Designing a minibinder for a cupin barrel protein

A tryptophan, flanked by a phenylalanine and a histidine, sits in a loop at our site on the target, a Cupin 2 conserved barrel domain-containing protein. Facing it is a 91-residue minibinder. Every structure and binding verdict here comes from computation rather than experiment.

Target: MDFRSLMRSYNLDEVDKKLGERFWHPVEVAHLNNWVLKATAIKGEFPWQSNEDDELFWVYKGEMLLETESSMLSLKEGEGTVIPKGIRHKQRASDRAVVLHLEPA

Starting binder: GKSAKERLKDLLDEYYTPENQKASALIQFAVDKAFKYGGAKEKLEEYREALREGEEEFGIDKFTEEQREELAETLEEAIEELEELVAAEAQ

Structure prediction before any mutation:
């Protein structure tokens, strides 16, 4: 069996192009078991949110500020963090950023 | 045929503009959470009323009146689907 017919490659630069200037609207990149990897273009500020599961954030392009009620974390390209379930947080980016999210499907 | 949840997502995608992007994202996020976890219909009900009233918060008023009416109706149908799912799981 040809391994190429069993595997797919993913290209985040192609995902980045697909996201364009459509902010705060995630696209699904890949599924792994019951997890989904998503990518979102962000700019400006998104209202306070919390999730019922932990969520991983990882910056692919640009820079984001991730605020919780007690702290503030600046993430540059290649940096990431995990927000525990139930923790209120606010996403912000002064310029366009592309952020990867990993969470249960 | 498509579920009301799927139709709502299609409408949000079709009606998307830069001006309503935050409202569009918040509604879709709330719907996804409600169906994923089987709860939080109160937030969906809040968005339904905000759509009908044309509230300025988060840019809901940046959908046209016709768009808001259709979104609100479809969201109401999605809430009914959610209630059926929650009721079935409680059996």
């Amino acid at each position: 069996m040809d391994f190429r017919s069993l595997m797919r490659s993913y290209n985040l630069d192609e995902v980045d192009k697909k996201l364009g200037e459509r902010f705060w609207h995630p696209v699904e990149v890949a599924h792994l078991n019951n997890w989904v990897l998503k990518a979102t273009a962000i700019k400006g500020e998104f209202p306070w949110q919390s999730n019922e599961d932990d969520e991983l954030f990882w910056v692919y392009k640009g820079e984001m500020l991730l605020e919780t009620e007690s702290s503030m974390l600046s993430l540059k390209e290649g940096e990431g963090t995990v927000i525990p379930k139930g923790i209120r947080h606010k996403q912000r980016a002064s310029d366009r950023a592309v952020v990867l999210h990993l969470e249960p499907a | 045929g498509k579920s009301a949840k799927e139709r709502l997502k299609d409408l949000l995608d079709e009606y998307y503009t830069p001006e309503n992007q935050k409202a569009s994202a918040l509604i879709q996020f709330a719907v996804d959470k409600a169906f994923k976890y089987g709860g939080a219909k109160e937030k969906l009900e809040e968005y339904r009323e905000a759509l009908r009233e044309g509230e300025e918060e988060f840019g809901i008023d940046k959908f046209t009146e016709e768009q808001r009416e259709e979104l609100a109706e479809t969201l109401e149908e999605a809430i009914e689907e959610l209630e059926e799912l929650v009721a079935a799981e409680a059996q």

Each mutant is built on the running best, initially the starting binder, and compared with it. Edits carry forward only when the mutant takes its place.

1. Binder Gln28, on helix 2, has no steady partner, while the binder's loop residue Phe58 rests on target Pro47. Say we introduce Q28L and F58D: gain, loss or no real change? Prediction: no real change. Leu28 meets target His25 and Asp58 leaves Pro47, so the effects may cancel.

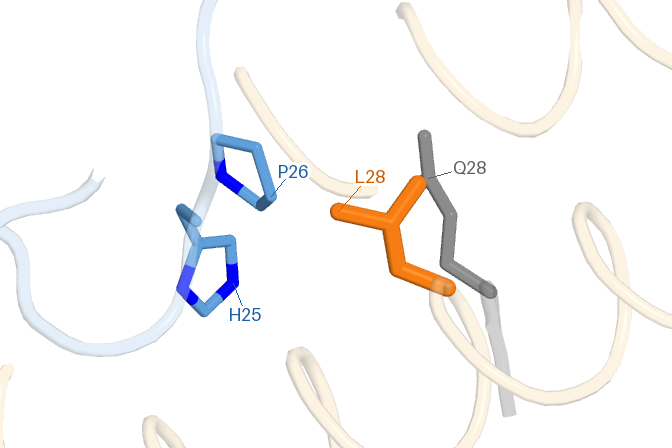
Q28L near target His25 and Pro26, with the old side chain gray, the new orange and target residues blue. Only one of the repeated predictions is pictured each time, with dashes for its possible hydrogen bonds; some don't hold up in repeat predictions, and the text doesn't count them.

2. Binder Phe29, on helix 2, lies against target Gln49. Does F29L make a stronger binder or a weaker one? Prediction: stronger, and it becomes the running best. Leu29 touches both target Phe46 and Gln49, and binder Lys33 gains hydrogen bonds to target Gln49 and Asn51. The smaller hydrophobe probably lets the helix settle better.

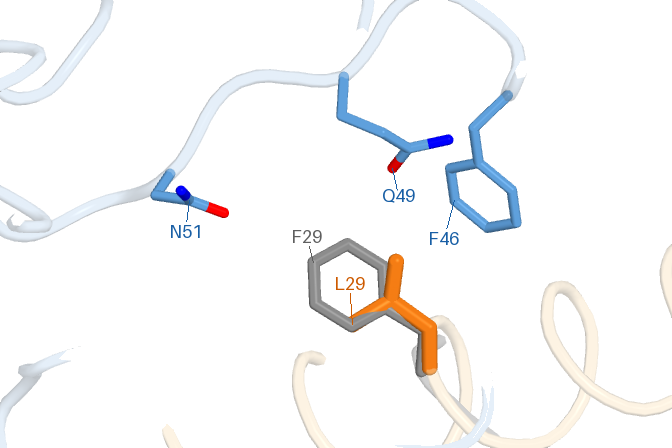
F29L with target Phe46, Gln49 and Asn51.

3. Binder Lys33 now hydrogen-bonds to target Gln49, Asn51 and the Ser50 backbone. Would K33F give the target a stronger partner? Prediction: no, a far weaker one. No reliable bound arrangement emerges, plausibly because a phenyl ring cannot supply those bonds.

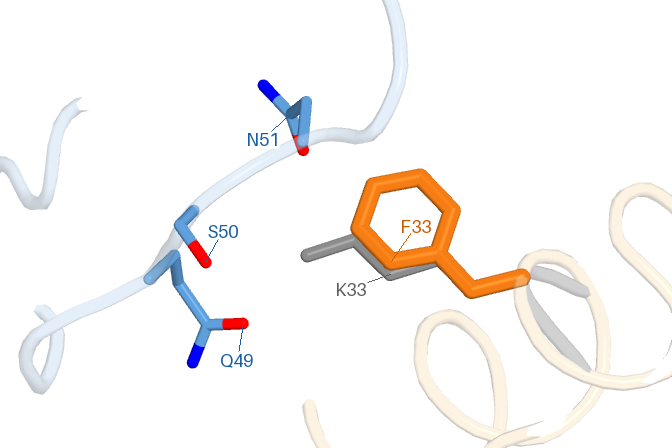
K33F overlaid on the earlier pose, with target Gln49, Ser50 and Asn51.

4. Binder Leu29 touches target Phe46 and Gln49, and binder Phe58 covers target Pro47. Do L29Q and F58D improve complementarity? Prediction: no, binding worsens. Gln29 keeps Phe46 and hydrogen-bonds to Gln49, while Asp58 loses Pro47. Reduced hydrophobic burial may outweigh the new bond.

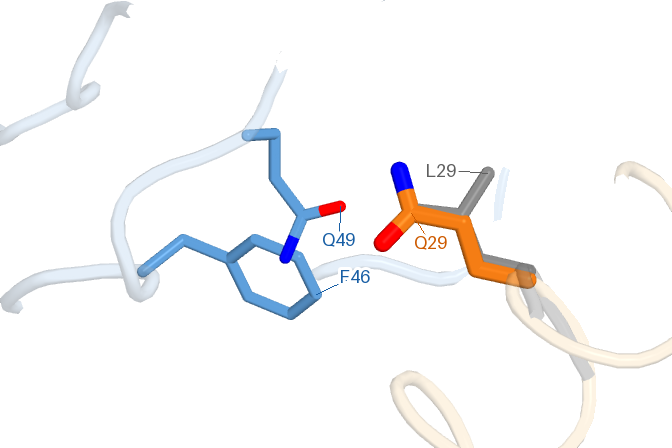
L29Q with target Phe46 and Gln49.

5. Binder Gln21 leans on target Phe23, and Phe58 on target Pro47. Do Q21I and F58L make the binder stickier? Prediction: no, far less sticky. The mutant cannot be placed with confidence, leaving no contacts to explain why or to single out either edit.

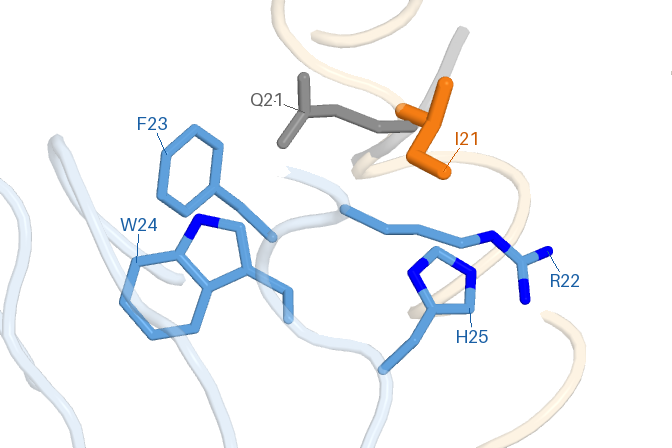
Q21I with target Arg22, Phe23, Trp24 and His25.

6. Binder Ala25 nestles against target Trp24, His25 and Phe46, and Gln28 grazes target Arg22 and His25. Leu29 meets target Phe46 and Gln49, and Phe58 target Pro47. Should A25S, Q28T, L29F and F58H improve things? Prediction: no, expect a decline. Ser25 bonds to the Trp24 backbone, but Thr28 and Phe29 lack steady partners and His58 only brushes Pro47. Undoing the earlier leucine edit probably contributes.

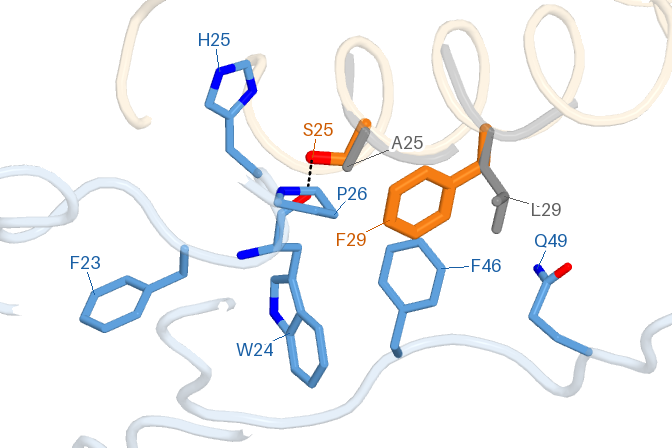
A25S and L29F with target Trp24, His25, Phe46 and Gln49.

7. Binder Asp13, on helix 1, forms a salt bridge with target Arg22, and the binder's loop residue Tyr16 lies against target Arg22 and His25. What do D13V and Y16H bring: gain, loss or neither? Prediction: a large loss. Val13 touches His25, and His16 keeps Arg22 and bonds to the target's Phe23 backbone. The salt bridge disappears, a likely cost, though neither edit is tested alone.

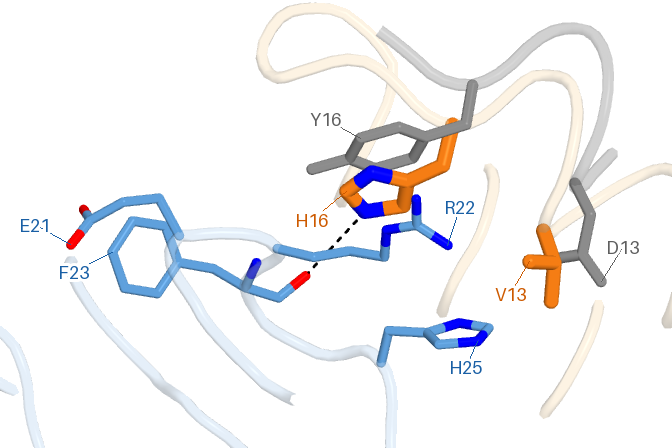
D13V and Y16H with target Arg22, Phe23 and His25.

8. Binder Tyr16 touches target Arg22 and His25, and Ala25 target Trp24, His25 and Phe46. Binder Lys22 and Leu26 cover target Phe46 and Pro47, the lysine also bonding to the target's Glu45 backbone. Is the Y16Q, K22H, A25Q, L26D mutant stronger or weaker? Prediction: far weaker. No dependable complex emerges. Crowding at binder position 25 and a charge against hydrophobic rings are plausible causes.

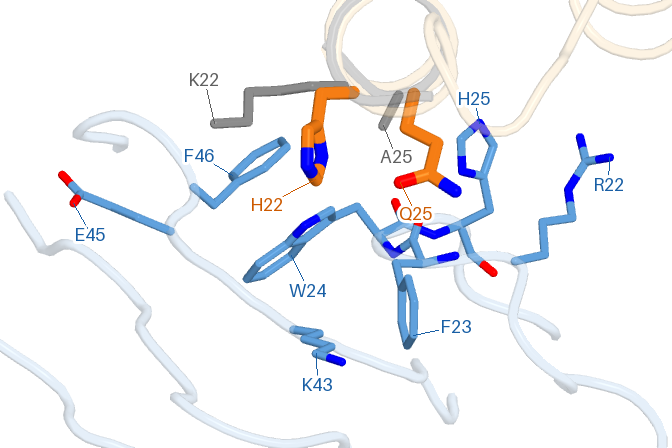
A25Q and K22H overlaid on the earlier pose, with target Trp24, Glu45 and Phe46.

9. Binder Gln21 meets target Phe23, Lys22 and Leu26 share target Phe46 and Pro47, and Phe58 touches that proline too. Do Q21N, K22Q, L26M and F58D make a stronger partner? Prediction: no, an equivalent one. Asn21 bonds to the Phe23 backbone and Met26 preserves the packing, perhaps offsetting the contacts Gln22 and Asp58 give up.

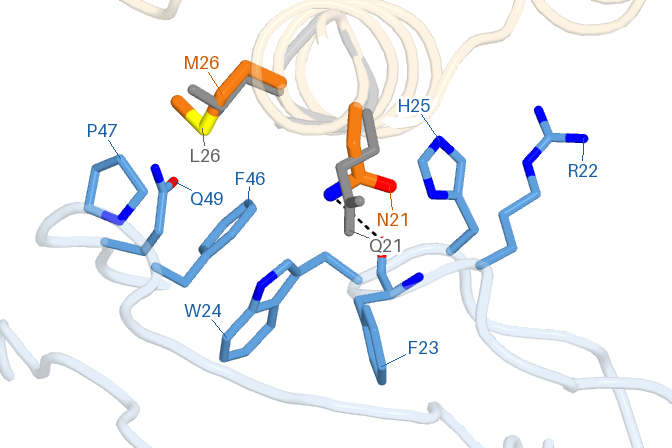
Q21N and L26M with target Phe23, Phe46 and Pro47.

10. Binder Tyr37, on helix 2, lies across target Glu52 and Asp53, hydrogen-bonding to the latter. Does Y37R improve the match? Prediction: no, binding worsens. Arg37 forms salt bridges with both acids, but ion pairs compete with water and may be worth less than the ring's fit.

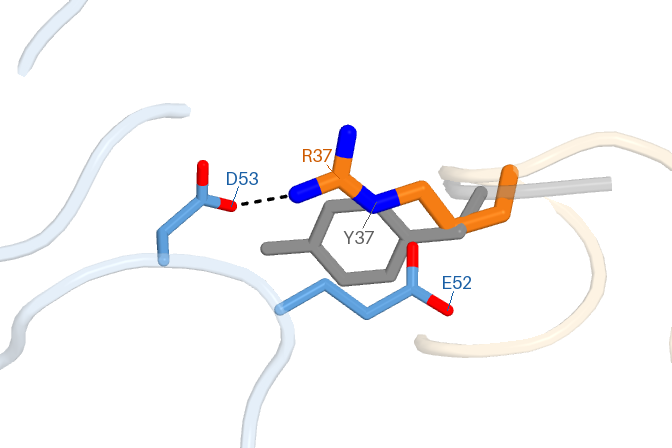
Y37R with target Glu52 and Asp53.

11. Binder Leu26 contacts target Phe46 and Pro47, and Leu29 target Phe46 and Gln49. Is the binder stickier with L26I and L29D? Prediction: no, less sticky. Ile26 keeps its partners, but Asp29 loses Gln49, and binder Lys33 loses bonds to target Gln49 and Ser50. A carboxylate beside Phe46 is the likelier culprit.

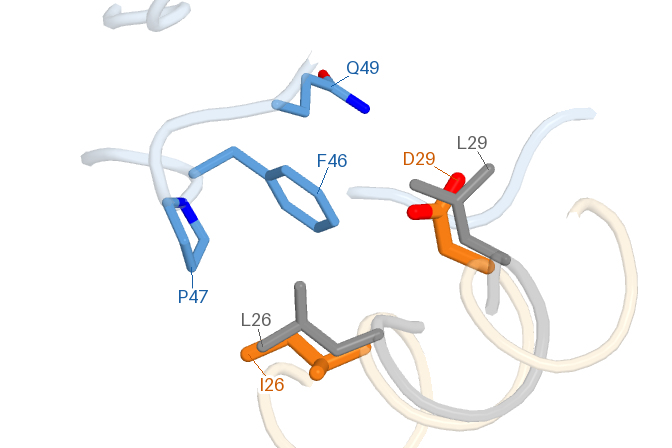
L26I and L29D with target Phe46, Pro47 and Gln49.

12. Binder Lys36 bonds to the backbone of target Pro104 and touches Ala105, the target's last residue. Should we expect K36W to help? Prediction: no, expect a steep decline. Trp36 contacts target Asn34, Pro104 and Ala105 and bonds to target Asp53, so the contacts leave the drop unexplained. Losing a positive charge near acidic residues may matter.

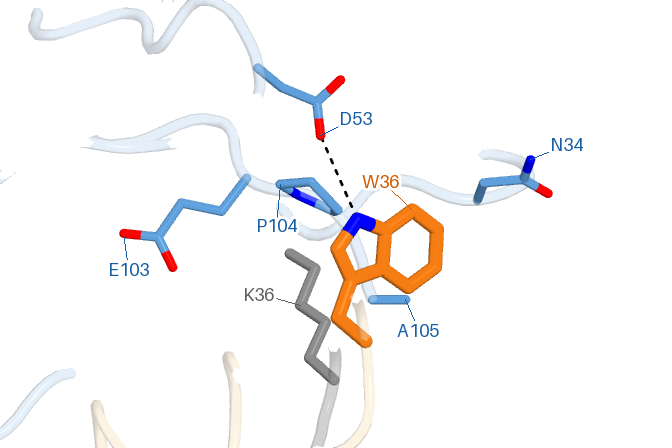
K36W with target Asn34, Asp53, Glu103, Pro104 and Ala105.

13. Binder Gln21 touches target Phe23; Ala25, target Trp24, His25 and Phe46; Tyr37, target Glu52 and Asp53; and Phe58, target Pro47. Say we make Q21A, A25G, Y37R and F58E: gain, loss or no real change? Prediction: no real change. Contacts fade at every edited position, but binder Asp13 and Tyr16 gain backbone-involving hydrogen bonds with target Arg22 and Phe23. These may compensate for Y37R, which is unfavorable alone.

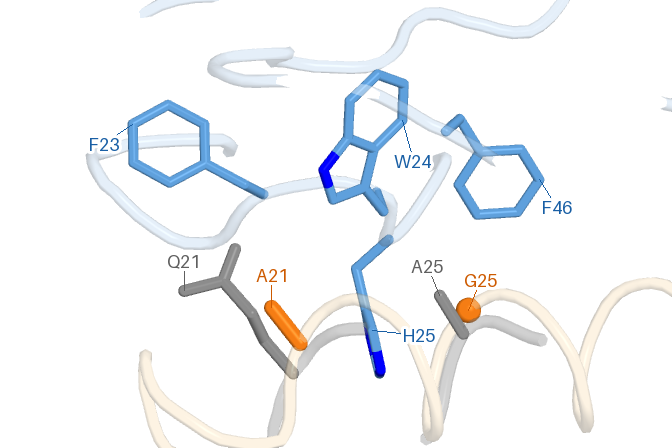
A25G and Q21A with target Phe23, Trp24, His25 and Phe46.

14. Binder Lys22 bonds to the target's Glu45 backbone and touches its Phe46 and Pro47, while Lys33 bonds to target Gln49, Ser50 and Asn51. With K22L and R in place of Lys33 (K33R), is the binder stronger or weaker? Prediction: stronger, and both edits carry forward. Leu22 keeps the hydrophobic contacts, and Arg33 bonds to Gln49 and Ser50 while resting on Asn51. Binder Lys36 gains a salt bridge with target Glu103, and Tyr37 a bond to target Asn51. Either edit could be responsible.

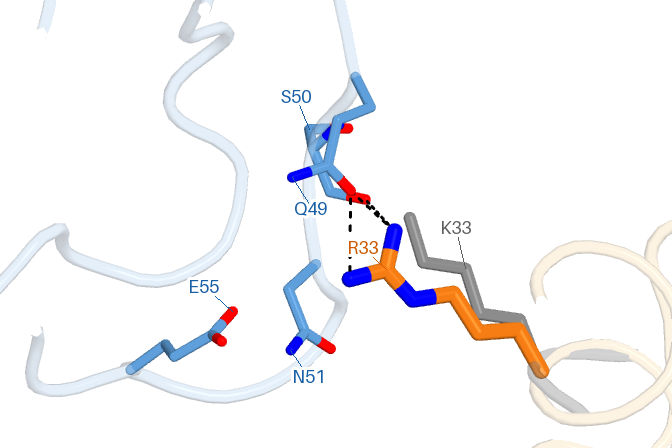
K33R with target Gln49, Ser50, Asn51 and Glu55.

15. Binder Leu22 covers target Phe46 and Pro47, and Tyr37 engages target Asn51, Glu52 and Asp53. Would L22K and Y37R give a stronger partner? Prediction: no, a weaker one. Lys22 trades its packing for the target's Glu45 backbone, and Arg37 pairs with both acids but loses Asn51. Again, charge seems a poor substitute for fit.

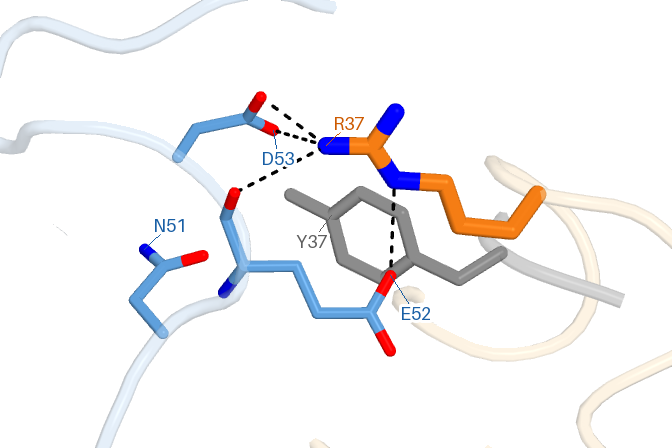
Y37R with target Asn51, Glu52 and Asp53.

16. Binder Leu22 still sits on target Phe46 and Pro47. Does L22Y improve complementarity? Prediction: no, binding is essentially unchanged. Tyr22 keeps Phe46 and hydrogen-bonds to target Trp24 and the Glu45 backbone but leaves Pro47, apparently an even exchange.

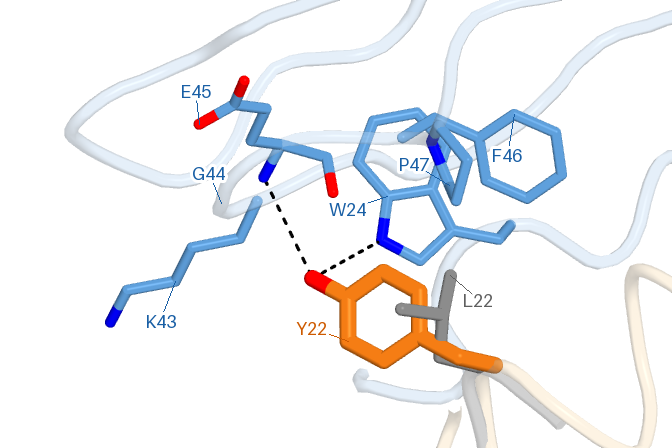
L22Y with target Trp24, Glu45, Phe46 and Pro47.

17. Binder Arg33 and Tyr37 together span the target loop from Gln49 to Asp53. Do R33Q and Y37V make the binder stickier? Prediction: no, far less sticky. Gln33 bonds to target Ser50 and Asn51, but Val37 retains only target Glu52. The lost charge and the lost tyrosine hydrogen bonds may both count.

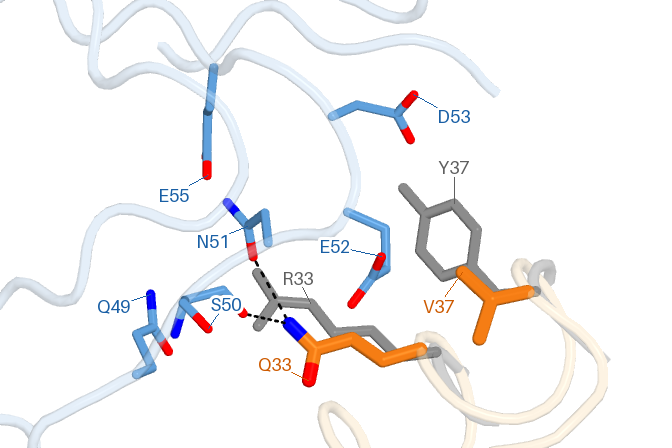
R33Q and Y37V with target Gln49 through Asp53 and Glu55.

18. Binder Leu22 touches target Phe46 and Pro47, and Leu29 shares that phenylalanine. Should L22Y with L29Q improve the binder? Prediction: no, expect a decline. Tyr22 rests on target Trp24 and Phe46, while Gln29 leaves Phe46 to bond with target Gln49, which binder Arg33 releases. Since L22Y alone is neutral, the polar residue at 29 is the likely cause.

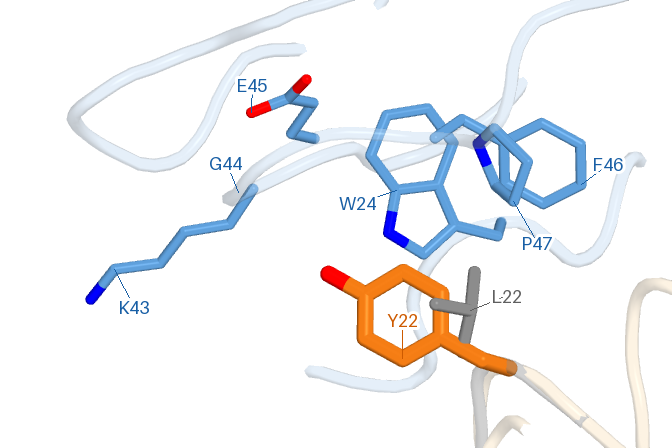
L22Y with target Trp24, Phe46 and Pro47.

19. Binder Gln21 meets target Phe23; Leu22, target Phe46 and Pro47; Ala25, target Trp24; and Phe58, target Pro47. Suppose we introduce Q21A, L22I, A25G and F58Y: gain, loss or neither? Prediction: gain, and these edits are kept. Ile22 reaches Trp24 as well as Phe46 and Pro47, Tyr58 holds Pro47, and Ala21 and Gly25 only skim the target. Binder Asp13 adds a backbone bond to target Arg22, and Tyr16 bonds to the target's Glu21 and Phe23 backbones. Smaller residues may let that loop approach, as mutant 13 also suggests, but no edit is isolated.

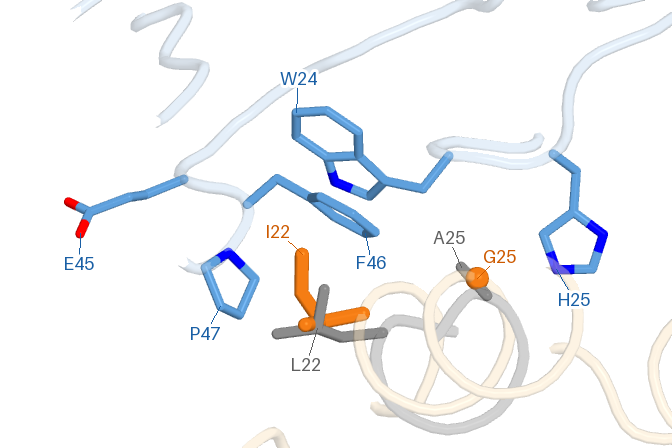
L22I and A25G with target Trp24, His25, Phe46 and Pro47.

Mutant 19 is the overall best, carrying Q21A, K22I, A25G, F29L, K33R and F58Y relative to the start. It is predicted to bind far better than the starting binder, through a confidently modelled interface.

Final binder: GKSAKERLKDLLDEYYTPENAIASGLIQLAVDRAFKYGGAKEKLEEYREALREGEEEYGIDKFTEEQREELAETLEEAIEELEELVAAEAQ

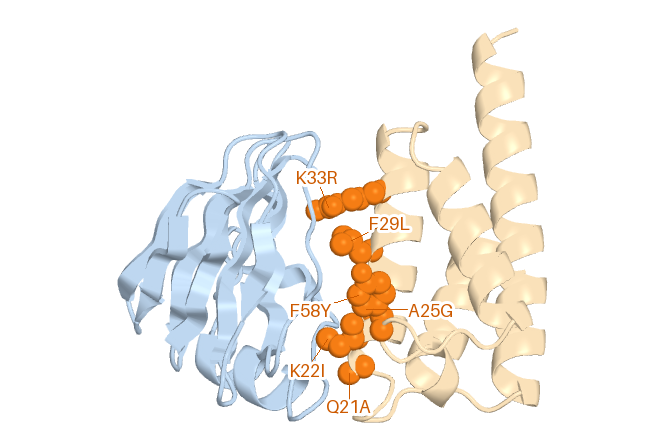
The final complex, with the target pale blue, the binder pale orange and side chains changed from the start as orange spheres.

So what does this target want? The predictions favor hydrophobic side chains at binder positions 22, 26 and 29 over the target patch formed by Trp24, Phe46 and Pro47, with leucine the best tried at 29. They favor a positive hydrogen-bond donor at binder position 33 and tyrosine at 37 along the target's Gln49 to Asp53 loop, plus binder Lys36 near target Glu103. At the other end, they favor keeping binder Asp13 and Tyr16 against target Arg22. Small residues at binder positions 21 and 25 work in combination, and position 58 appears fairly tolerant.

The predictions argue against aromatics at binder positions 33 and 36, and against trading Tyr37 for salt bridges. Less certainly, because the evidence comes from combined edits, they also disfavor bulk at 25, an acid at 26, and polar or acidic side chains at 29.